Student: What is the starting design, and how does it sit? The target is a phosphoesterase from the Terrabacteria group: MKVFVVSDIHGSDYYAEKIKEINEKEKPDKIVLLGDLYYHGPRNPLTKEYGPMKVAGILNDLQEKIIAVRGNCDAQVDEMISDFKMKDFISMEINGSRYFFTHGHIYNIDDLPPEDFDVMIYGHIHTGFIEKRNGKIFVNTGSISLPKNNTKHSYIIIEENKIYLKDVEGNVLDSIEVKQ

The binder is a 70-residue minibinder: QEYEELARRVVEELRERIEDGHPVVAMAREVIKRAPRELAREIAKLAKEEAEKGSEEWKEMYEYAERVLQ

Computed backbone of the complex, before any changes:
Amino acid sequence: MKVFVVSDIHGSDYYAEKIKEINEKEKPDKIVLLGDLYYHGPRNPLTKEYGPMKVAGILNDLQEKIIAVRGNCDAQVDEMISDFKMKDFISMEINGSRYFFTHGHIYNIDDLPPEDFDVMIYGHIHTGFIEKRNGKIFVNTGSISLPKNNTKHSYIIIEENKIYLKDVEGNVLDSIEVKQ
Amino acid sequence: QEYEELARRVVEELRERIEDGHPVVAMAREVIKRAPRELAREIAKLAKEEAEKGSEEWKEMYEYAERVLQ
């Protein structure tokens, strides 16, 4: 199973078009959205080509592949314009490993959930990374639209027993093998 | 009723985004198209308030909302 994980679009039509292109190139079985889809957020500048309704159009066209997590900027109005539901978190087995998907504002590398997992993948801080800690793998997608701390516009690909952190041009920034 | 609570929450979310200085009229229009009539009525009240402040965009939105609520 191939999974495309992306987060913190914050209403950027420009980078939502990149999501559409990545879906066409990578041909994932599922797209996991980790939240903060439409609203820029009060502490952020406007994102490139800010257009929440255009973002909703692109994501709604992909709804059959989408599994979505609610972020801290996702409100009731945002869910109402979406053709998919938002969950507080998602636990699923992918290629023999237990994945925990969350936005990052409640659970993260410093604030673990009660569920057991092999890999946690989250967003929120707009800083992409892969880190091992205490026998578990922690991955941050970064923000596809508004990276912080001099990181790249990025996303995650899960394929076979590997996790790839990629920039929007498809360059591998980091990777890790998930041991079963 | 559950729709009244949802309507108040959605209108509050829209007001916050208006105060943040970003246009939300297109989002409000889409919500009206998808929502039960009770929520559409509450958004129409918001549109009327914003139109009374001089916004032509919200005036057009209020007129749209009234047509939907016929």
């Amino acid at each position: 199973m191939k999974v495309f994980v992306v987060s913190d679009i914050h209403g950027s039509d420009y980078y939502a078009e990149k999501i559409k292109e990545i879906n066409e190139k990578e041909k994932p079985d599922k797209i996991v959205l980790l939240g903060d889809l439409y609203y820029h957020g009060p502490r952020n500048p406007l994102t490139k080509e800010y257009g929440p309704m255009k973002v909703a159009g692109i994501l709604n066209d992909l709804q059959e592949k989408i599994i979505a997590v609610r972020g801290n900027c996702d409100a009731q109005v945002d869910e109402m314009i979406s053709d998919f539901k938002m969950k507080d978190f998602i636990s699923m087995e992918i290629n023999g490993s237990r994945y925990f998907f969350t936005h990052g504002h409640i659970y993260n590398i410093d604030d673990l959930p009660p569920e057991d997992f092999d890999v946690m993948i989250y967003g929120h801080i707009h800083t992409g990374f892969i880190e091992k800690r205490n026998g578990k793998i922690f991955v941050n997608t970064g923000s596809i639209s508004l990276p912080k701390n001099n990181t790249k516009h990025s996303y995650i690909i899960i394929e076979e027993n590997k996790i790839y952190l990629k920039d929007v041009e498809g360059n591998v920034l980091d990777s890790i093998e998930v041991k079963q | 009723q559950e729709y009244e609570e949802l309507a108040r929450r959605v209108v509050e979310e829209l007001r916050e985004r208006i105060e943040d200085g970003h246009p939300v009229v297109a989002m409000a229009r889409e919500v009206i198209k998808r929502a039960p009539r009770e929520l559409a009525r509450e958004i129409a009240k918001l549109a009327k308030e914003e139109a009374e402040k001089g916004s032509e965009e919200w005036k057009e939105m209020y007129e749209y909302a009234e047509r939907v609520l016929q």

Tutor: All structures and binding outcomes here are predicted by modeling, not measured. On the binder's first helix, Leu6 and Arg9 lie against target Gln76, Glu13 hydrogen-bonds to the backbone of target Gln76 and Val77, Arg17 forms a salt bridge with target Asp78, and Asp20 hydrogen-bonds to target Tyr39 and His40. The second helix covers target Met53, Val77, Met80 and Ile81, and its Arg34 pairs with target Asp83. Each trial mutates the template, the best binder so far.

Student: What does Val31Tyr do?

Tutor: Predicted binding is greatly reduced. Val31, on the second helix, rests against target Met80, whereas the tyrosine variant finds no reliable placement. The ring is probably too large for this spot.

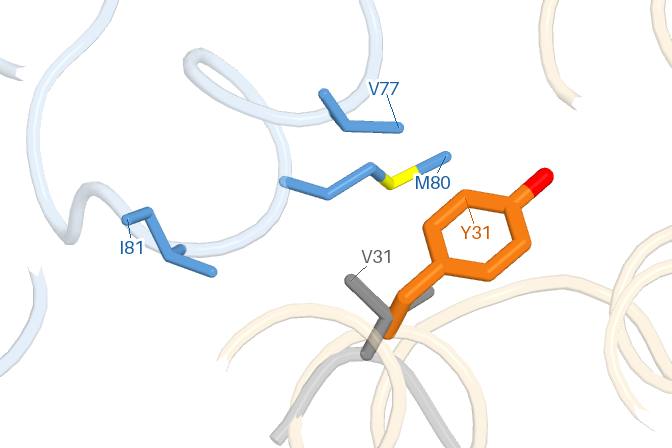
Val31Tyr near target Val77, Met80 and Ile81, with the old side chain gray, the new one orange and target residues blue. Here and below, any dashes link polar atoms that lie close in one sampled model; the text counts only contacts that most of the models share.

Student: And Arg9Ala/Val10Ile/Val31Ala?

Tutor: The combination is predicted to be damaging. Ile10 gains packing against target Gln76, Val77 and Met80, but Ala9 only grazes Gln76 and Ala31 only grazes Met80. The two shortened side chains may give up more than isoleucine adds, though this trial cannot separate them.

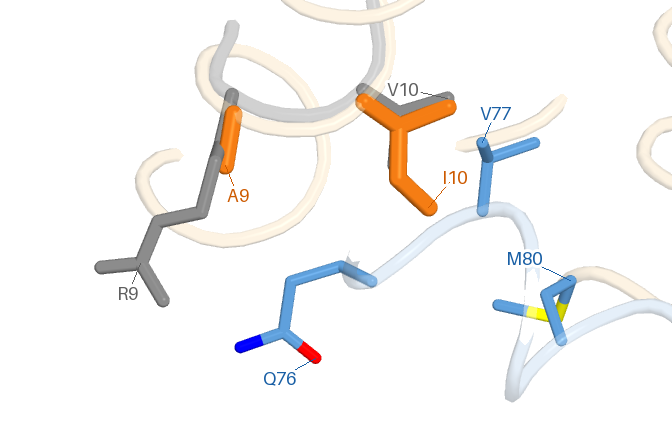
Val10Ile and Arg9Ala beside target Gln76, Val77 and Met80.

Student: What about His22Phe?

Tutor: Predicted binding is improved, and this becomes the template. In the loop between the first two helices, histidine merely brushes target His40. Phenylalanine settles against target Tyr39, His40, Gly41, Leu46 and Tyr50, while binder Pro23, Ala26 and Met27 gain contacts too. A nonpolar ring seems well matched to this aromatic-rich patch.

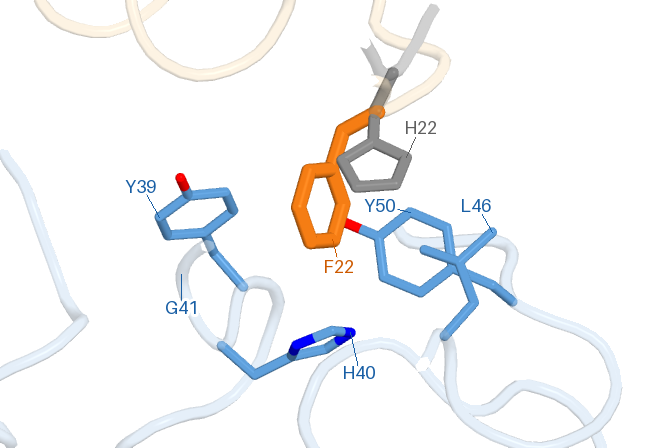
His22Phe with target Tyr39, His40, Gly41, Leu46 and Tyr50.

Student: How does Glu13Asp/Arg17Met/Leu39Phe fare?

Tutor: It is predicted to be severely damaging. The shorter Asp13 keeps the hydrogen bond to target Gln76 but loses the one to Val77. Uncharged Met17 trades target Tyr39 and the Asp78 salt bridge for contact with Val77. Phe39, on the third helix, touches target Met80 as leucine does. I suspect the polar losses, but no mutation is isolated.

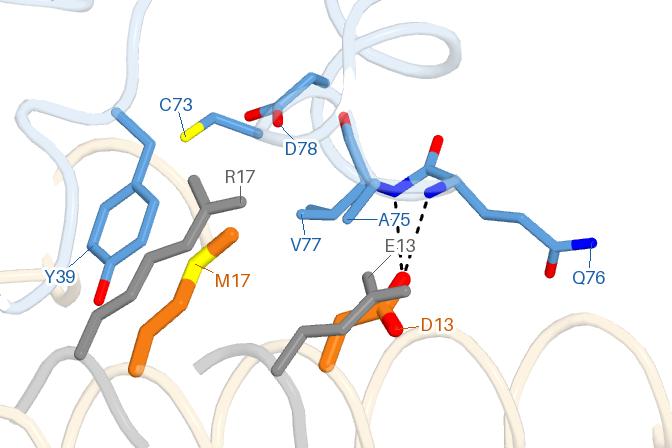
Glu13Asp and Arg17Met near target Tyr39, Cys73, Ala75, Gln76, Val77 and Asp78.

Student: What happens with Arg17Gln?

Tutor: Predicted binding is sharply reduced. Glutamine still lies against target Tyr39 but cannot form the salt bridge with Asp78, and binder Glu13, Asp20 and Phe22 each lose some packing. This single change suggests that arginine's charge and reach steady the surrounding interface.

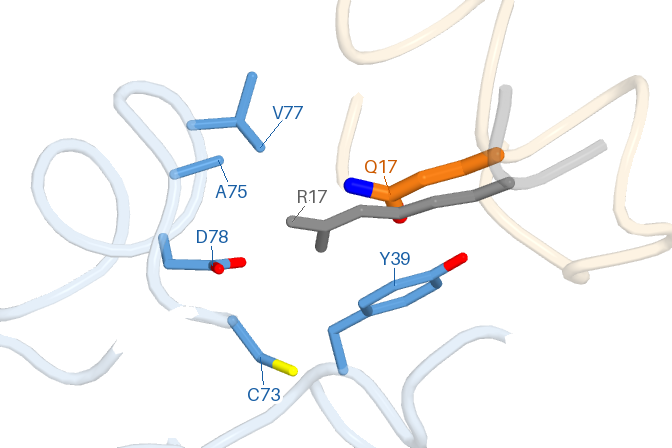
Arg17Gln beside target Tyr39, Cys73, Ala75, Val77 and Asp78.

Student: And Leu6Ser/Phe22Glu/Arg34Ile?

Tutor: Together they are predicted to be very damaging. Ser6 replaces packing on target Gln76 with a hydrogen bond. Glu22 hydrogen-bonds to target Tyr50 but leaves Gly41 and Leu46. Ile34 touches target Met80, giving up arginine's backbone hydrogen bond there and its salt bridge with Asp83. The new bonds apparently fail to cover these losses.

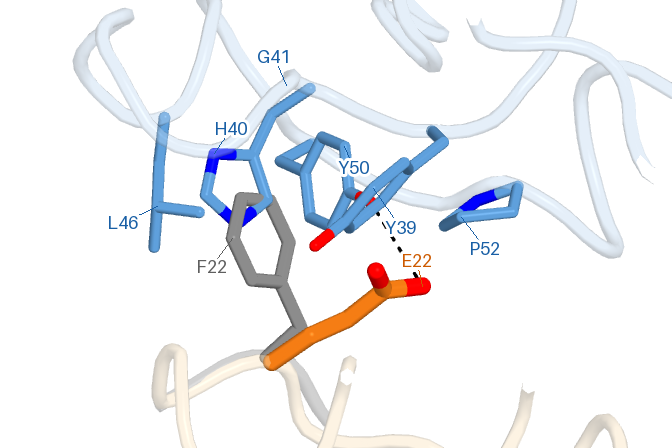
Phe22Glu with target Tyr39, His40, Gly41, Leu46, Tyr50 and Pro52.

Student: What does Val10Ile do alone?

Tutor: It is predicted to be tolerated, with no clear gain, so the template keeps valine. The extra carbon extends contact from target Val77 to Gln76 and Met80, yet more contact need not help. This points toward the alanines as the trouble in the earlier combination, although that used a different template.

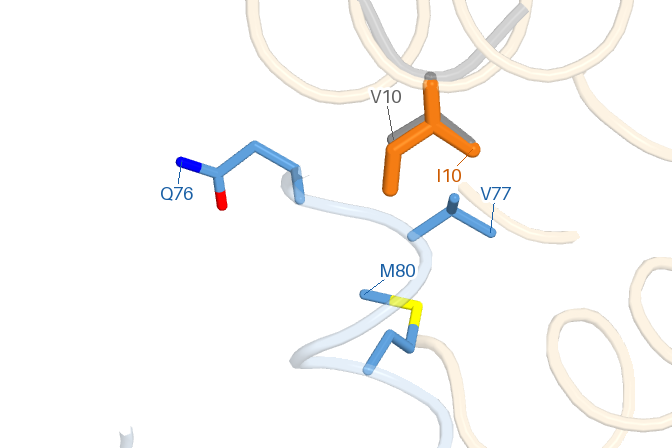
Val10Ile beside target Gln76, Val77 and Met80.

Student: What about Ala26Glu?

Tutor: Predicted binding is essentially unchanged, and alanine stays. Both side chains lie against target Met53 from the second helix, and the added charge finds no partner.

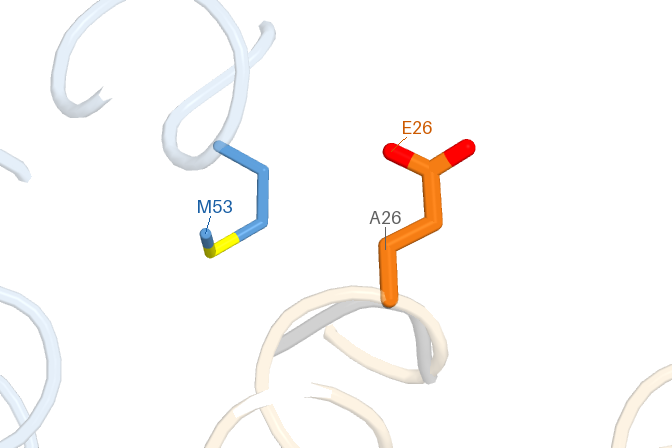
Ala26Glu next to target Met53.

Student: How about Arg17Lys/Arg34Tyr/Leu39Gly?

Tutor: Predicted binding is heavily reduced, with no trustworthy bound arrangement. The mutations replace the arginines that pair with target Asp78 and Asp83 and remove a leucine touching Met80. Lysine keeps the charge and glycine may loosen the third helix, but neither effect can be judged separately.

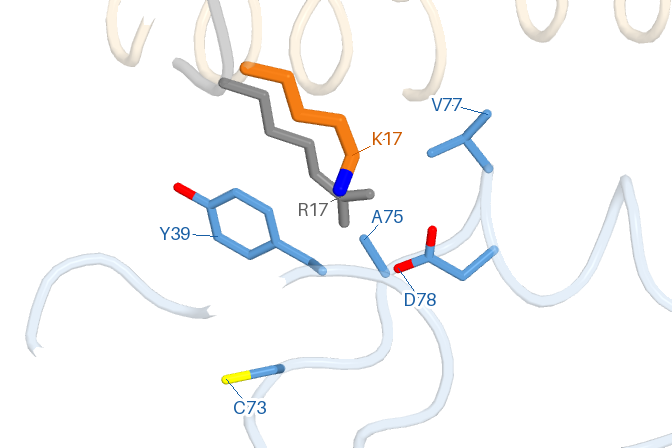
Arg17Lys near target Tyr39, Cys73, Ala75, Val77 and Asp78.

Student: And Glu13Trp?

Tutor: This is predicted to be highly damaging. Tryptophan still contacts target Ala75 and Val77, but glutamate's backbone hydrogen bonds disappear, as does the salt bridge from binder Arg17 to target Asp78. The bulky ring probably disturbs its neighbors, besides lacking a carboxylate to accept those bonds.

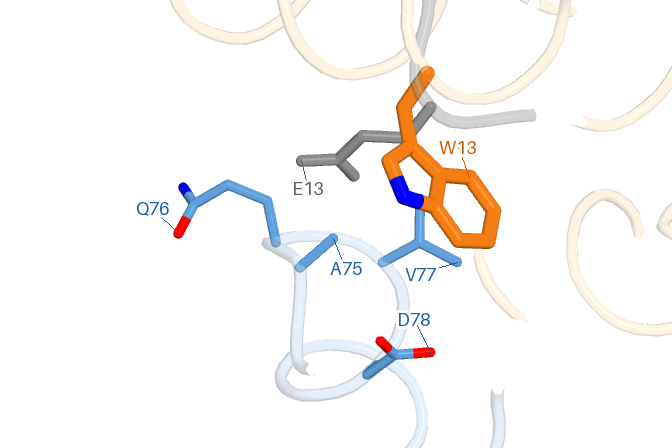
Glu13Trp beside target Ala75, Gln76, Val77 and Asp78.

Student: What comes of Arg17Met/Glu30Val/Arg34Phe?

Tutor: Predicted binding is drastically reduced, and the binder has no dependable placement. Both arginines lose the charge their salt bridges require, and the glutamate lying along target Met53 and Ile81 is shortened. Nonpolar replacements seem ill suited to the target's aspartates, though the blame cannot be divided.

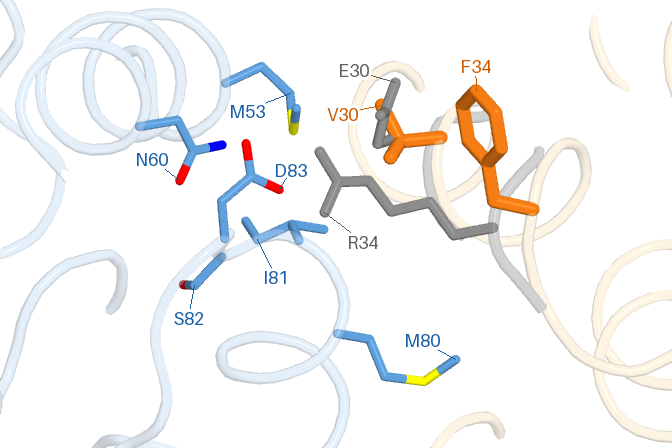
Arg34Phe and Glu30Val, overlaid on the template's pose, near target Met53, Asn60, Met80, Ile81, Ser82 and Asp83.

Student: What about Gln1Ser/Val24Ala/Ala26Pro?

Tutor: The set is predicted to be advantageous and joins the template. Positions 1 and 24 make no lasting target contact before or after, and Pro26 meets target Met53 as alanine does. Elsewhere, Arg17 gains a hydrogen bond to the backbone of target Cys73, Asp20 bonds to target His40, and Phe22 shifts from target His40, Gly41 and Leu46 toward Pro52. Proline near the start of the second helix might reshape the adjoining loop, but no single mutation can take the credit.

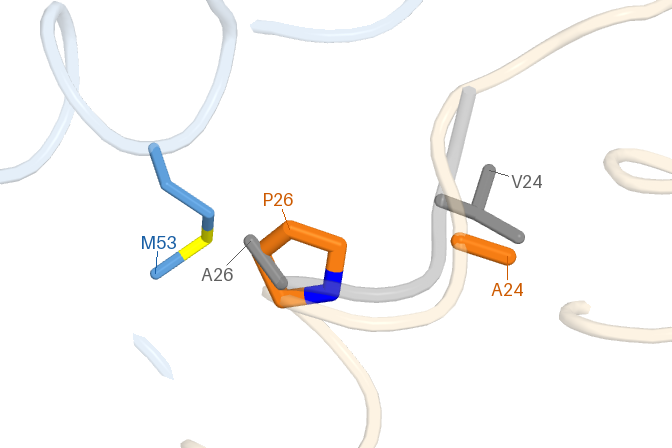
Ala26Pro and Val24Ala, shown with target Met53.

Student: And Glu5Ala?

Tutor: It is predicted to be tolerated and is not kept. Neither side chain at this first-helix position steadily touches the target. Binder Arg9 gains a hydrogen bond to target Gln76, without evident benefit.

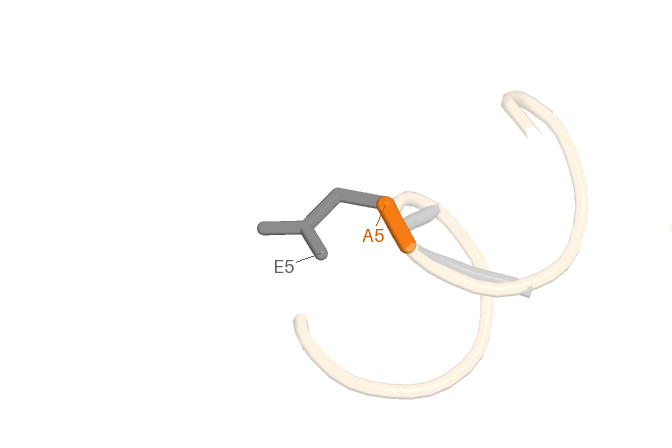
Glu5Ala, with no target residue close enough to draw.

Student: What does Glu16Arg do?

Tutor: Predicted binding is about the same, so the template stands. Glutamate has no steady target contact, and arginine only skims target Tyr39. Binder Glu13 loses its backbone hydrogen bonds to target Gln76 and Val77, so those bonds alone may not explain why tryptophan fares so poorly at position 13.

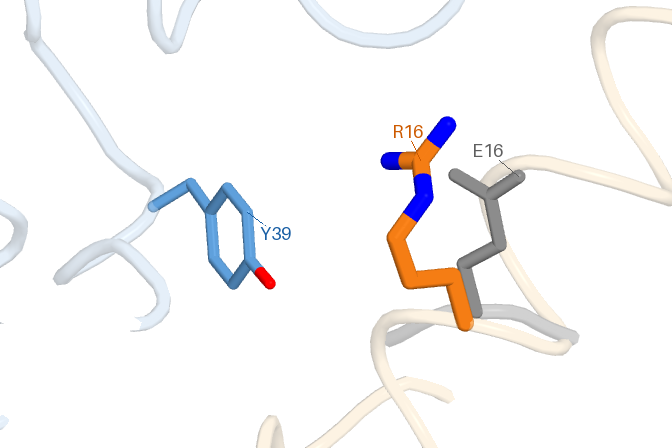
Glu16Arg near target Tyr39.

Student: And Met61Ile?

Tutor: Predicted binding is improved, and the mutation is carried forward. Position 61, on the fourth helix, has no persistent target contact with either residue. Binder Leu14 and Val31 gain packing on target Val77, while Pro23 leaves target Tyr50, and Pro26 and Met27 leave target Met53. The helices may settle differently, but the contacts do not clearly explain the gain.

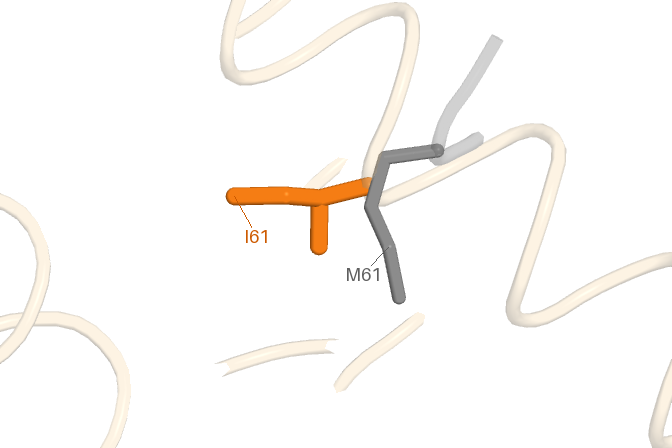
Met61Ile in overlaid binders, with no target residue close enough to draw.

Student: Which design is best overall?

Tutor: The one carrying Gln1Ser/His22Phe/Val24Ala/Ala26Pro/Met61Ile. Its interface is confidently modeled, and its predicted binding is far better than at the start. Its sequence is: SEYEELARRVVEELRERIEDGFPAVPMAREVIKRAPRELAREIAKLAKEEAEKGSEEWKEIYEYAERVLQ

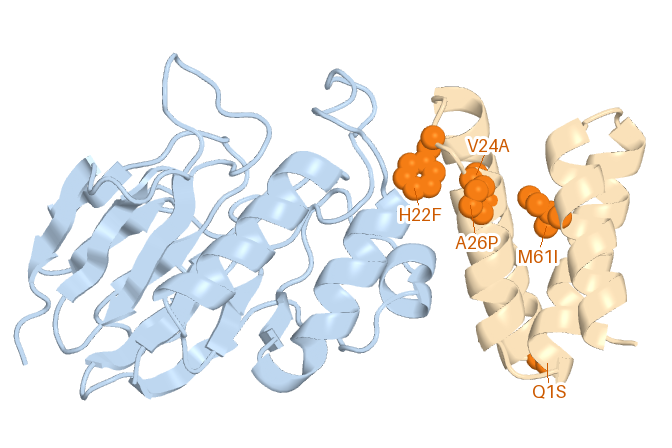
The final complex, with the target pale blue, the binder pale orange and side chains that differ from the start as orange spheres.

Student: So what does this target want from a binder?

Tutor: The predictions favor a nonpolar center with charged anchors around it. Binder Val10, Leu14, Met27 and Val31 cover target Val77, Met80 and Ile81, with a medium-sized side chain preferred at 31. Phe22 supplies a ring against target Tyr39, Tyr50 and Pro52.

Among the polar positions, they favor Arg17 for target Asp78 and Glu13 beside the backbone of target Gln76 and Val77. Arg34, paired with target Asp83, also looks worth keeping, although it only ever changes alongside other mutations. Asp20 bonds to target Tyr39 and His40 but is never varied. Positions 5, 16 and 26 appear more permissive, and a residue away from the interface, such as Ile61, can still help.

The predictions argue against large rings at 13 or 31, removing the charge at 17, and replacing both arginines at once.